Side-chain replacements in a minibinder against SdhE

Target, the FAD assembly factor SdhE: MDEVELKRIIWRSRRGLLELDLQLERFVNEVLPTLNEQELAVYEQILMLPDWDFLEYVNGKSVCPDPELAEMIARIAAANAGSHGETNNNAAGIAERTTEAL

Starting binder, 75 residues: SSALIRRMERAVERFFRRNEFRRVREAQEAFGELFRAFLDRIEDEEIFEEAYRRLHAVFNKFLAKVRRREAAAAQ

Folding the sequences together gives this model.
């Protein structure tokens, strides 16, 4: 995989729609570098979607009609959901954030 | 460079002053198009990160106004 090409894809993942950028952040950091060339091509197609459609698909408000894109979008949503659920429901996580804020 | 980012900021400000959006969705789509076009021209990571932050700060100012307009219309 070309590191320059991956860097450009990471930068294009910053869409300017703040909620979408935040939801993409964990996927971009943790999953995107592990994708093969075929999976990256699918992700690049997703980046061609209108931002609002992309956001609605990631939020589960509607379903992308292309099954390959929909499957990758589900992976994006899953990466974000795991992070959120763990932090919000864990008393230890709450304590850690409180002490870090100090 | 700083001069480049300041030009981008002014362009975003001019655009949103000239185009008084009433709906958040429309404002977001317009900003996204400008944002991607501007950031495609940046090659330096530090400049990219600074532009990202500063362009969002400019847009968020206008987004707050659009949100108020949309909320008022919905009542």
């Amino acid at each position: 995989m070309d590191e320059v090409e991956l860097k450009r894809i990471i930068w294009r993942s910053r869409r300017g729609l703040l909620e979408l950028d935040l939801q993409l952040e964990r996927f971009v950091n943790e999953v995107l570098p592990t994708l093969n060339e075929q999976e990256l091509a699918v992700y690049e197609q997703i980046l061609m979607l209108p931002d609002w459609d992309f956001l609605e698909y990631v939020n589960g408000k509607s379903v992308c009609p292309d099954p390959e894109l929909a499957e990758m979008i589900a992976r994006i949503a899953a990466a974000n959901a795991g992070s959120h659920g763990e932090t919000n429901n864990n008393a230890a996580g709450i304590a850690e954030r409180t002490t870090e804020a100090l | 460079s700083s001069a480049l980012i300041r030009r981008m900021e002014r362009a975003v400000e001019r655009f949103f002053r000239r185009n008084e959006f009433r709906r958040v969705r429309e404002a977001q789509e317009a900003f996204g198009e400008l944002f991607r076009a501007f950031l495609d021209r940046i090659e330096d990571e530090e400049i990219f990160e600074e532009a990202y932050r500063r362009l969002h700060a400019v847009f968020n100012k206008f987004l707050a106004k659009v949100r108020r307009r949309e909320a008022a219309a919905a009542q």

The site centers on a target loop running from Arg14 through Arg15 and Gly16 to Leu17, flanked by helical residues Trp11, Leu18 and Asp21. Beside it lies a patch where the target's Trp52 sits between Asp51 and Asp53. The binder covers this surface with its second and third helices. Both chains start with an aromatic residue at position 52, so take care to keep them apart. All structures and outcomes here are computed: a model's score for the predicted interface decides each comparison, and nothing is measured. Each trial alters the best design so far, called the template, and is compared with it.

Trial 1 puts tryptophan in place of Glu49 and phenylalanine in place of Tyr52, both on the binder's third helix. The variant is far inferior by the score. In the template, Glu49 forms a salt bridge with target Arg14, while Tyr52 lies against that arginine and hydrogen-bonds to target Asp21. The replacements remove both the charge and the hydroxyl, and the model can no longer place the binder reliably. Either loss could be responsible, as could the added bulk.

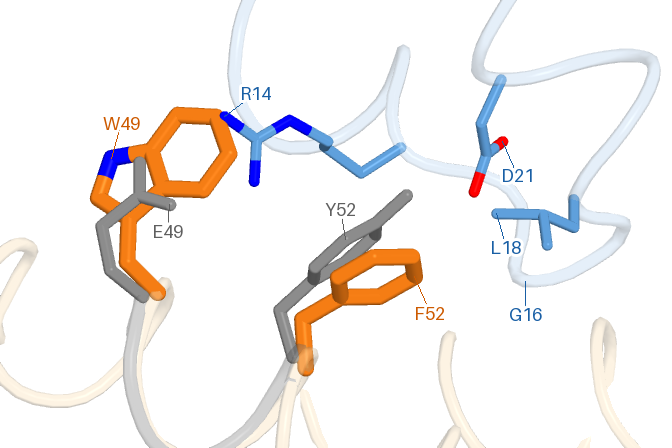
Tryptophan in place of Glu49 and phenylalanine in place of Tyr52, overlaid on the template's pose near target Arg14, Gly16, Leu18 and Asp21, with old side chains gray, new ones orange and target residues blue. Dashes in these pictures mark polar contacts in a single prediction; the description keeps to bonds found in a majority of the models.

Trial 2, arginine in place of Glu50 on the third helix, comes out about level with the template and is not kept. Neither side chain makes a lasting contact with the target, which probably explains why reversing the charge matters so little.

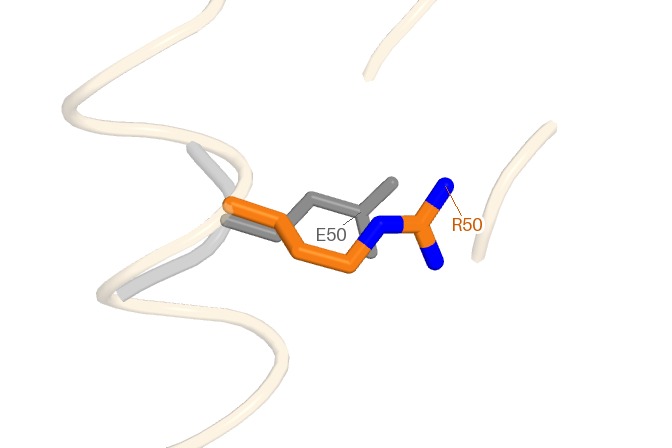
Arginine in place of Glu50, with no target residue near enough to draw.

With glutamine in place of the binder's Tyr52, trial 3 is inferior by the score. Glutamine can donate a hydrogen bond, but it has no ring to lay against target Arg14 and Asp21. The predicted complex becomes uncertain, so the loss of that flat surface is only a likely cause.

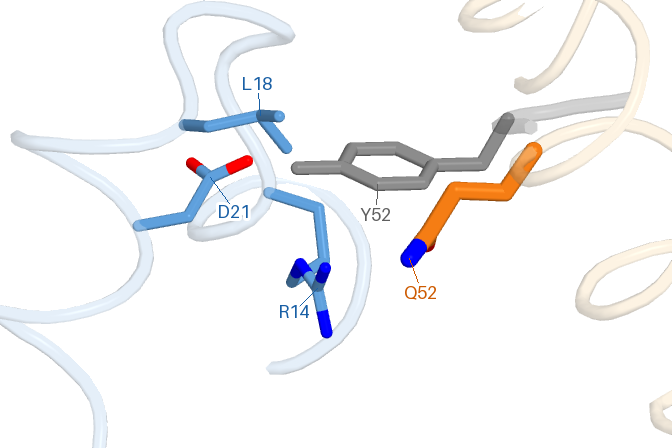
Glutamine in place of Tyr52, beside target Arg14, Leu18 and Asp21.

Trial 4 combines methionine in place of Arg25 with asparagine in place of Gly32, on the second helix. The score rates it inferior. Arg25 rests on target Trp52 and pairs with target Asp53, and Gly32 just grazes target Arg15 and Asp51. Methionine gives up the salt bridge, while asparagine adds a side chain where room may be scarce. No dependable arrangement emerges for the variant, and the two effects cannot be separated.

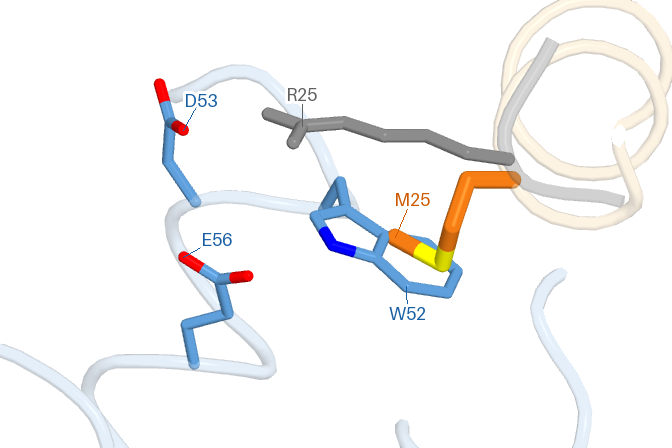
Methionine in place of Arg25, overlaid on the template's pose near target Trp52, Asp53 and Glu56.

In trial 5, glutamine in place of Phe48 on the third helix proves inferior to the template. The phenylalanine lies against target Trp11 and Arg14, and without it the model is unsure where the binder sits. A polar amide is presumably a poor cover for the broad, mostly nonpolar face of a tryptophan.

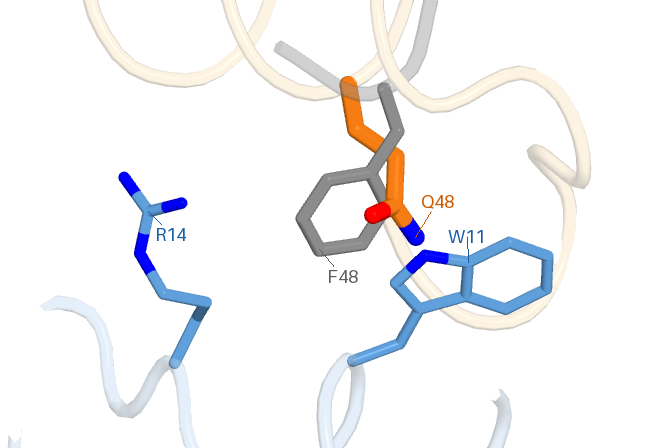
Glutamine in place of Phe48, beside target Trp11 and Arg14.

Trial 6 puts aspartate in place of the binder's Tyr52, and the result is inferior by the score. The variant has no well-defined position on the target. Aspartate lacks the ring and would bring a negative charge toward target Asp21, where tyrosine offers a hydrogen bond, and both changes plausibly count against it.

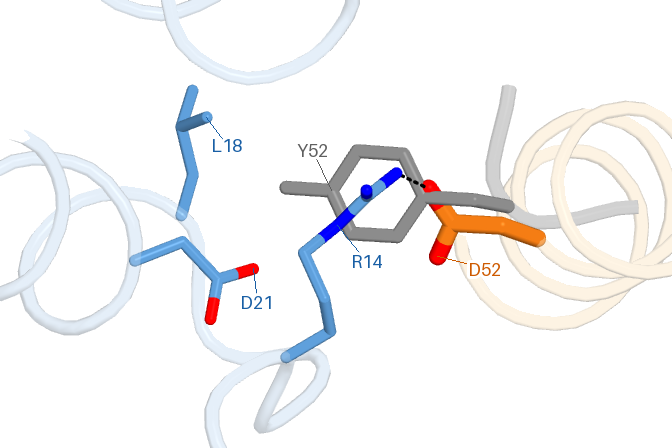
Aspartate in place of Tyr52, beside target Arg14, Leu18 and Asp21.

Leucine in place of Phe38, in trial 7, leaves the score essentially unchanged, and the template stays. Although this position is on the second helix, neither residue steadily engages the target.

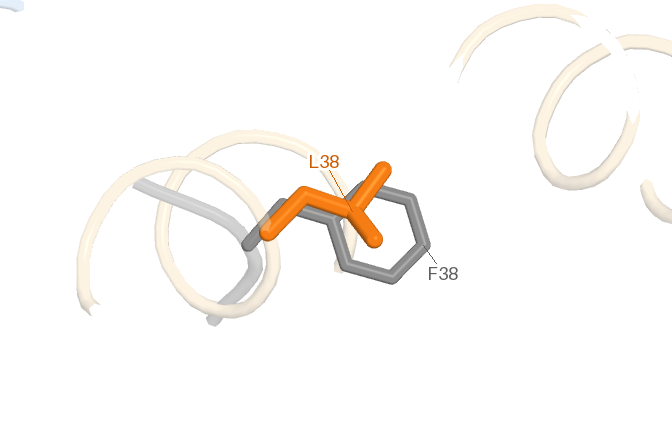
Leucine in place of Phe38, with no target residue near enough to draw.

Trial 8 has leucine in place of Phe31 on the same helix and is inferior by the score. Phe31 lies over target Gly16, whose lack of a side chain leaves the loop backbone open to a flat ring. The shorter, branched leucine may cover it less well, though the variant's placement is too uncertain to show this.

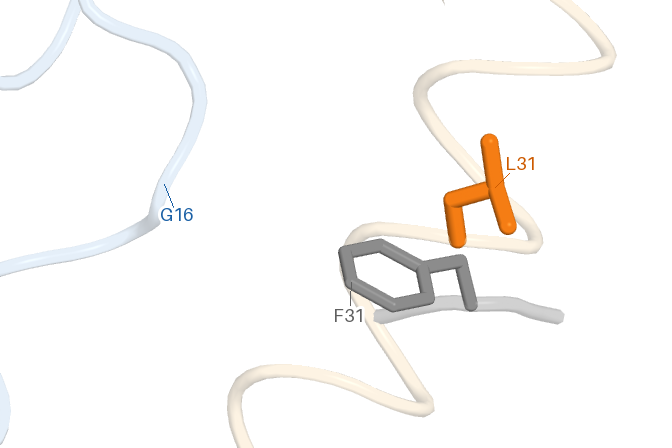
Leucine in place of Phe31, beside target Gly16.

For trial 9, tyrosine in place of Phe48, the score is inferior to the template's. The only addition is a hydroxyl on the ring that meets target Trp11 and Arg14, yet the model no longer settles on a complex. Together with the glutamine result, this suggests that the position tolerates polar groups poorly.

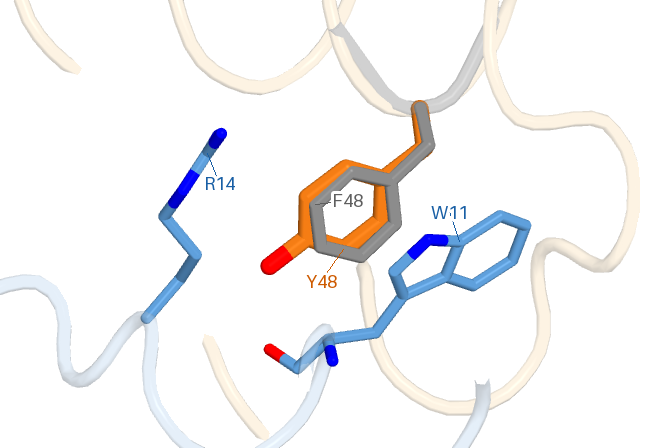
Tyrosine in place of Phe48, overlaid on the template's pose near target Trp11 and Arg14.

Trial 10 pairs isoleucine in place of Glu29, on the second helix, with arginine in place of Tyr52. It is inferior by a wide margin. Glu29 hydrogen-bonds to the backbone of target Trp52, which an isoleucine side chain cannot do. Arginine might pair with target Asp21, but it would also sit beside the positive target Arg14. The prediction gives no trustworthy geometry, and neither replacement can be blamed alone.

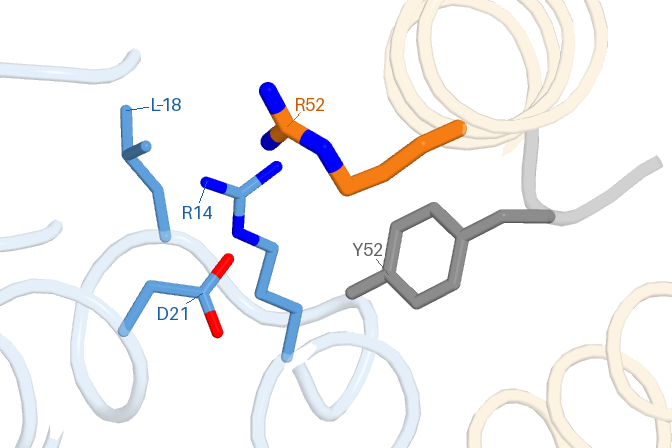
Arginine in place of Tyr52, beside target Arg14, Leu18 and Asp21.

Trial 11 puts tryptophan in place of the binder's Tyr52. Far superior by the score, this design becomes the template. The larger ring keeps the contact with target Arg14 and reaches Gly16, giving up the hydrogen bond to Asp21. Elsewhere, binder Leu39 now meets target Trp11 and Arg12 and makes a backbone hydrogen bond with Arg8, and binder Glu29 is no longer close to the like charge of target Asp51. Binder Phe31 loses touch with target Gly16, as does Phe35 with target Arg15. The gain may come from this wider resettling as much as from the new ring.

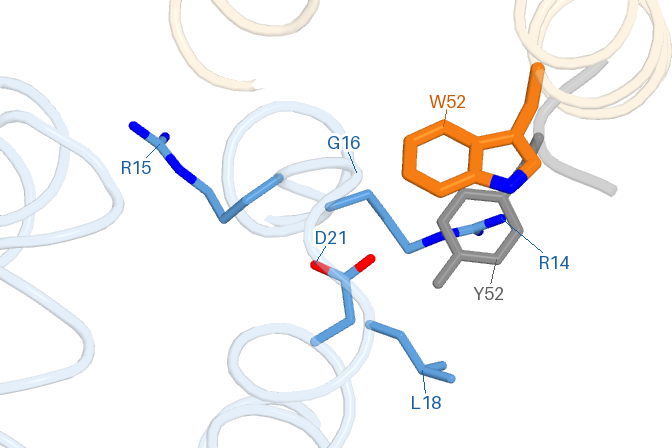
Tryptophan in place of Tyr52, among target Arg14, Arg15, Gly16, Leu18 and Asp21.

Trial 12 has glutamine in place of Glu43 and tyrosine in place of Asp44, in the loop between the second and third helices. The score hardly moves, and neither is kept. Before and after, both positions only brush target Trp11, and position 43 also skims Arg8, apparently too lightly for their chemistry to matter.

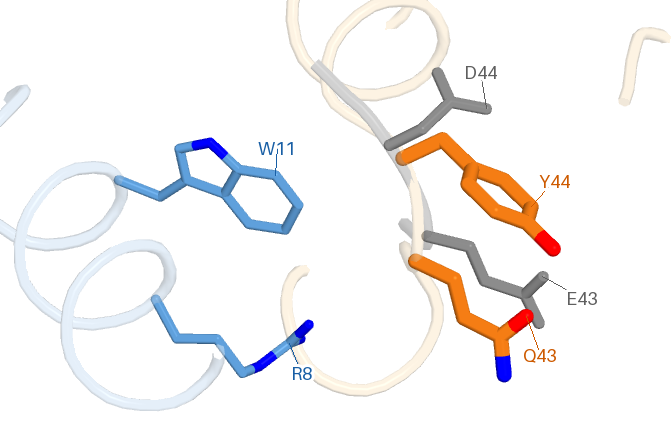
Glutamine in place of Glu43 and tyrosine in place of Asp44, near target Arg8 and Trp11.

Tyrosine in place of Arg25 makes trial 13 inferior by the score. In this template the arginine lies on target Trp52, shares a backbone hydrogen bond with it and forms a salt bridge with target Glu56. Tyrosine retains only the packing, and binder Glu29 also stops leaning on that tryptophan. This acidic part of the target seems to favor a positive charge as well as a surface to rest against.

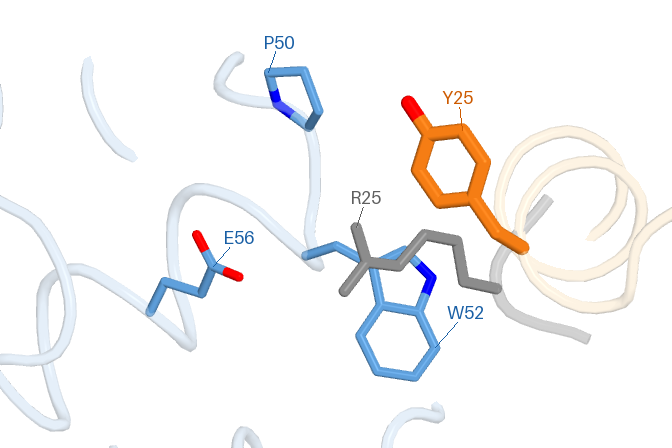
Tyrosine in place of Arg25, beside target Pro50, Trp52 and Glu56.

Trial 14 combines asparagine in place of Glu29 with leucine in place of Phe48. The pair is superior by the score, and both are carried forward. Asn29 sits against target Pro50 and hydrogen-bonds to the backbone of both Asp51 and Trp52, where glutamate bonds only to the latter. A neutral amide plausibly suits these acidic surroundings. Leu48 keeps a nonpolar contact with target Trp11 but no longer reaches Arg14. Binder Val24 and Gln28 gain contact with target Trp52, and Phe31 returns to target Gly16, while Arg36 stops packing against target Arg15 and Leu39 lets go of target Arg8 and Arg12. Neither replacement is tried alone, so the credit stays with the pair.

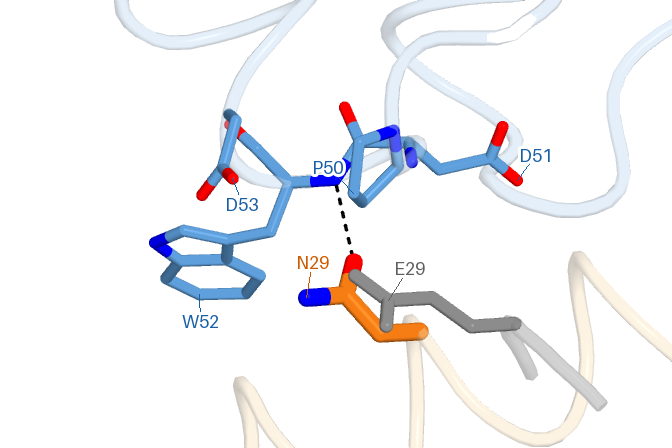
Asparagine in place of Glu29, beside target Pro50, Asp51, Trp52 and Asp53.

In trial 15, arginine in place of Val24 and methionine in place of Arg36, both on the second helix, give a far inferior score. Val24 touches target Trp52, and Arg36 sits near the like charge of target Arg15. Removing that repulsion might look helpful, but the binder's placement becomes unreliable. Arg36 pairs with target Asp51 in the starting design and may still be useful, or arginine may fit badly at position 24. The contacts do not settle it.

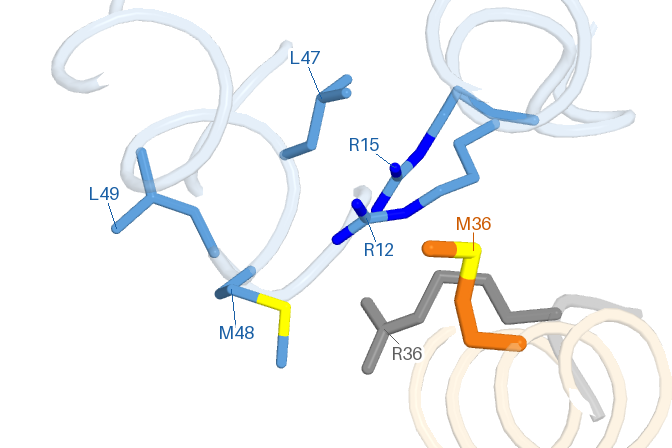
Methionine in place of Arg36, near target Arg12, Arg15, Leu47, Met48 and Leu49.

Trial 16 puts aspartate in place of Asn29 and tyrosine in place of the binder's Trp52. By the score it is far inferior. Asp29 keeps the bond to the backbone of target Trp52 but loses the contacts with Pro50 and Asp51. The tyrosine lies against target Arg14, Leu18 and Asp21 and hydrogen-bonds to the last. The whole binder shifts, and its Leu39 comes away from target Trp11. Repulsion between Asp29 and the target's acidic patch is one possible cause.

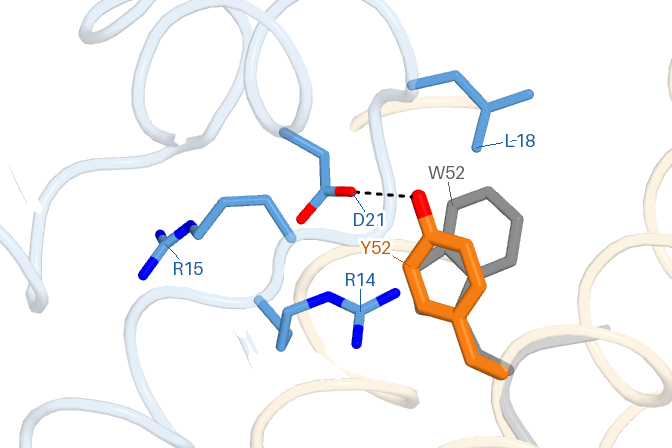
Tyrosine in place of binder Trp52, with the old binder overlaid on the new pose, near target Arg14, Arg15, Leu18 and Asp21.

Trial 17 has only tyrosine in place of the binder's Trp52. It is superior by the score and becomes the template. Like the tryptophan in the preceding template, tyrosine hydrogen-bonds to the backbone of target Arg15 and rests on Leu18 and Asp21. It also adds a hydrogen bond to Asp21, the likely source of the gain. This points to Asp29 as the liability in trial 16. It also reverses the preference seen in trial 11, so the favored ring evidently depends on what occupies binder positions 29 and 48.

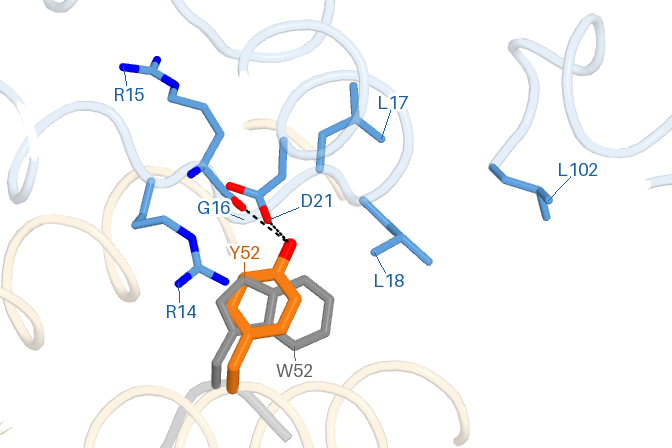
Tyrosine in place of binder Trp52, among target residues including Arg14, Arg15, Gly16, Leu18 and Asp21.

Trial 18, aspartate in place of Glu43 in the binder's loop, roughly ties with the template and is not kept. Either acid makes only glancing contact with target Trp11, so shortening it probably changes little.

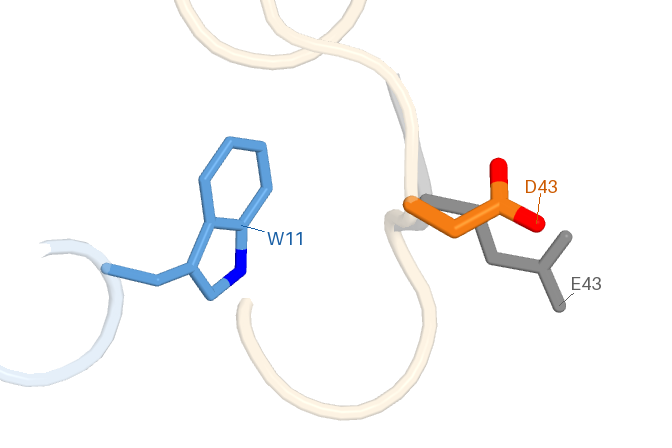
Aspartate in place of Glu43, with the old binder overlaid on the new pose, near target Trp11.

The best design overall is that of trial 17, far superior to the start by the score and with a confidently predicted interface. Since position 52 has returned to tyrosine, it differs from the start only by asparagine in place of Glu29 and leucine in place of Phe48.

Final binder: SSALIRRMERAVERFFRRNEFRRVREAQNAFGELFRAFLDRIEDEEILEEAYRRLHAVFNKFLAKVRRREAAAAQ

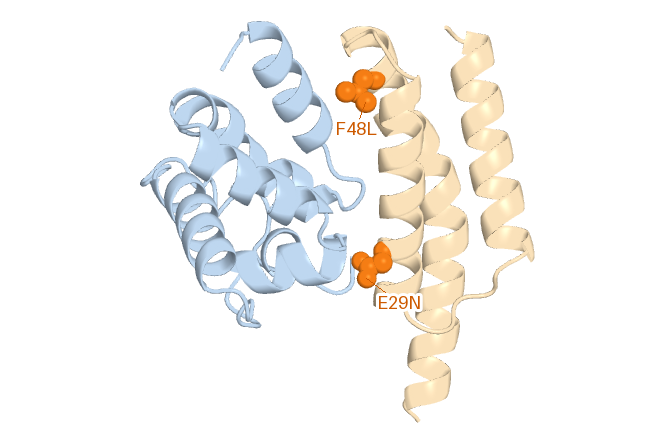
The final complex, with the target pale blue, the binder pale orange and the side chains that differ from the start as orange spheres.

Over the target's central loop, the predictions favor a binder that presents rings. Phe31, Phe35 and His56 gather around target Gly16, and Glu49 pairs with target Arg14. Binder position 52 does best with an aromatic residue that can donate a hydrogen bond, specifically tyrosine directed at target Asp21 once Asn29 and Leu48 are present. Target Trp11 is best met by nonpolar side chains, here Leu39, Ile42 and Leu48. Around target Trp52 and its acidic neighbors, the favored design uses Val24 and Gln28 for packing, Arg25 and Arg36 for salt bridges, and a neutral amide at 29 for bonds to the backbone.

The predictions disfavor polar groups at binder position 48, glutamine or aspartate at 52, aspartate at 29, leucine at 31 and loss of the arginine at 25. The replacements tried at 38, 43, 44 and 50 make little difference to the modelled interface.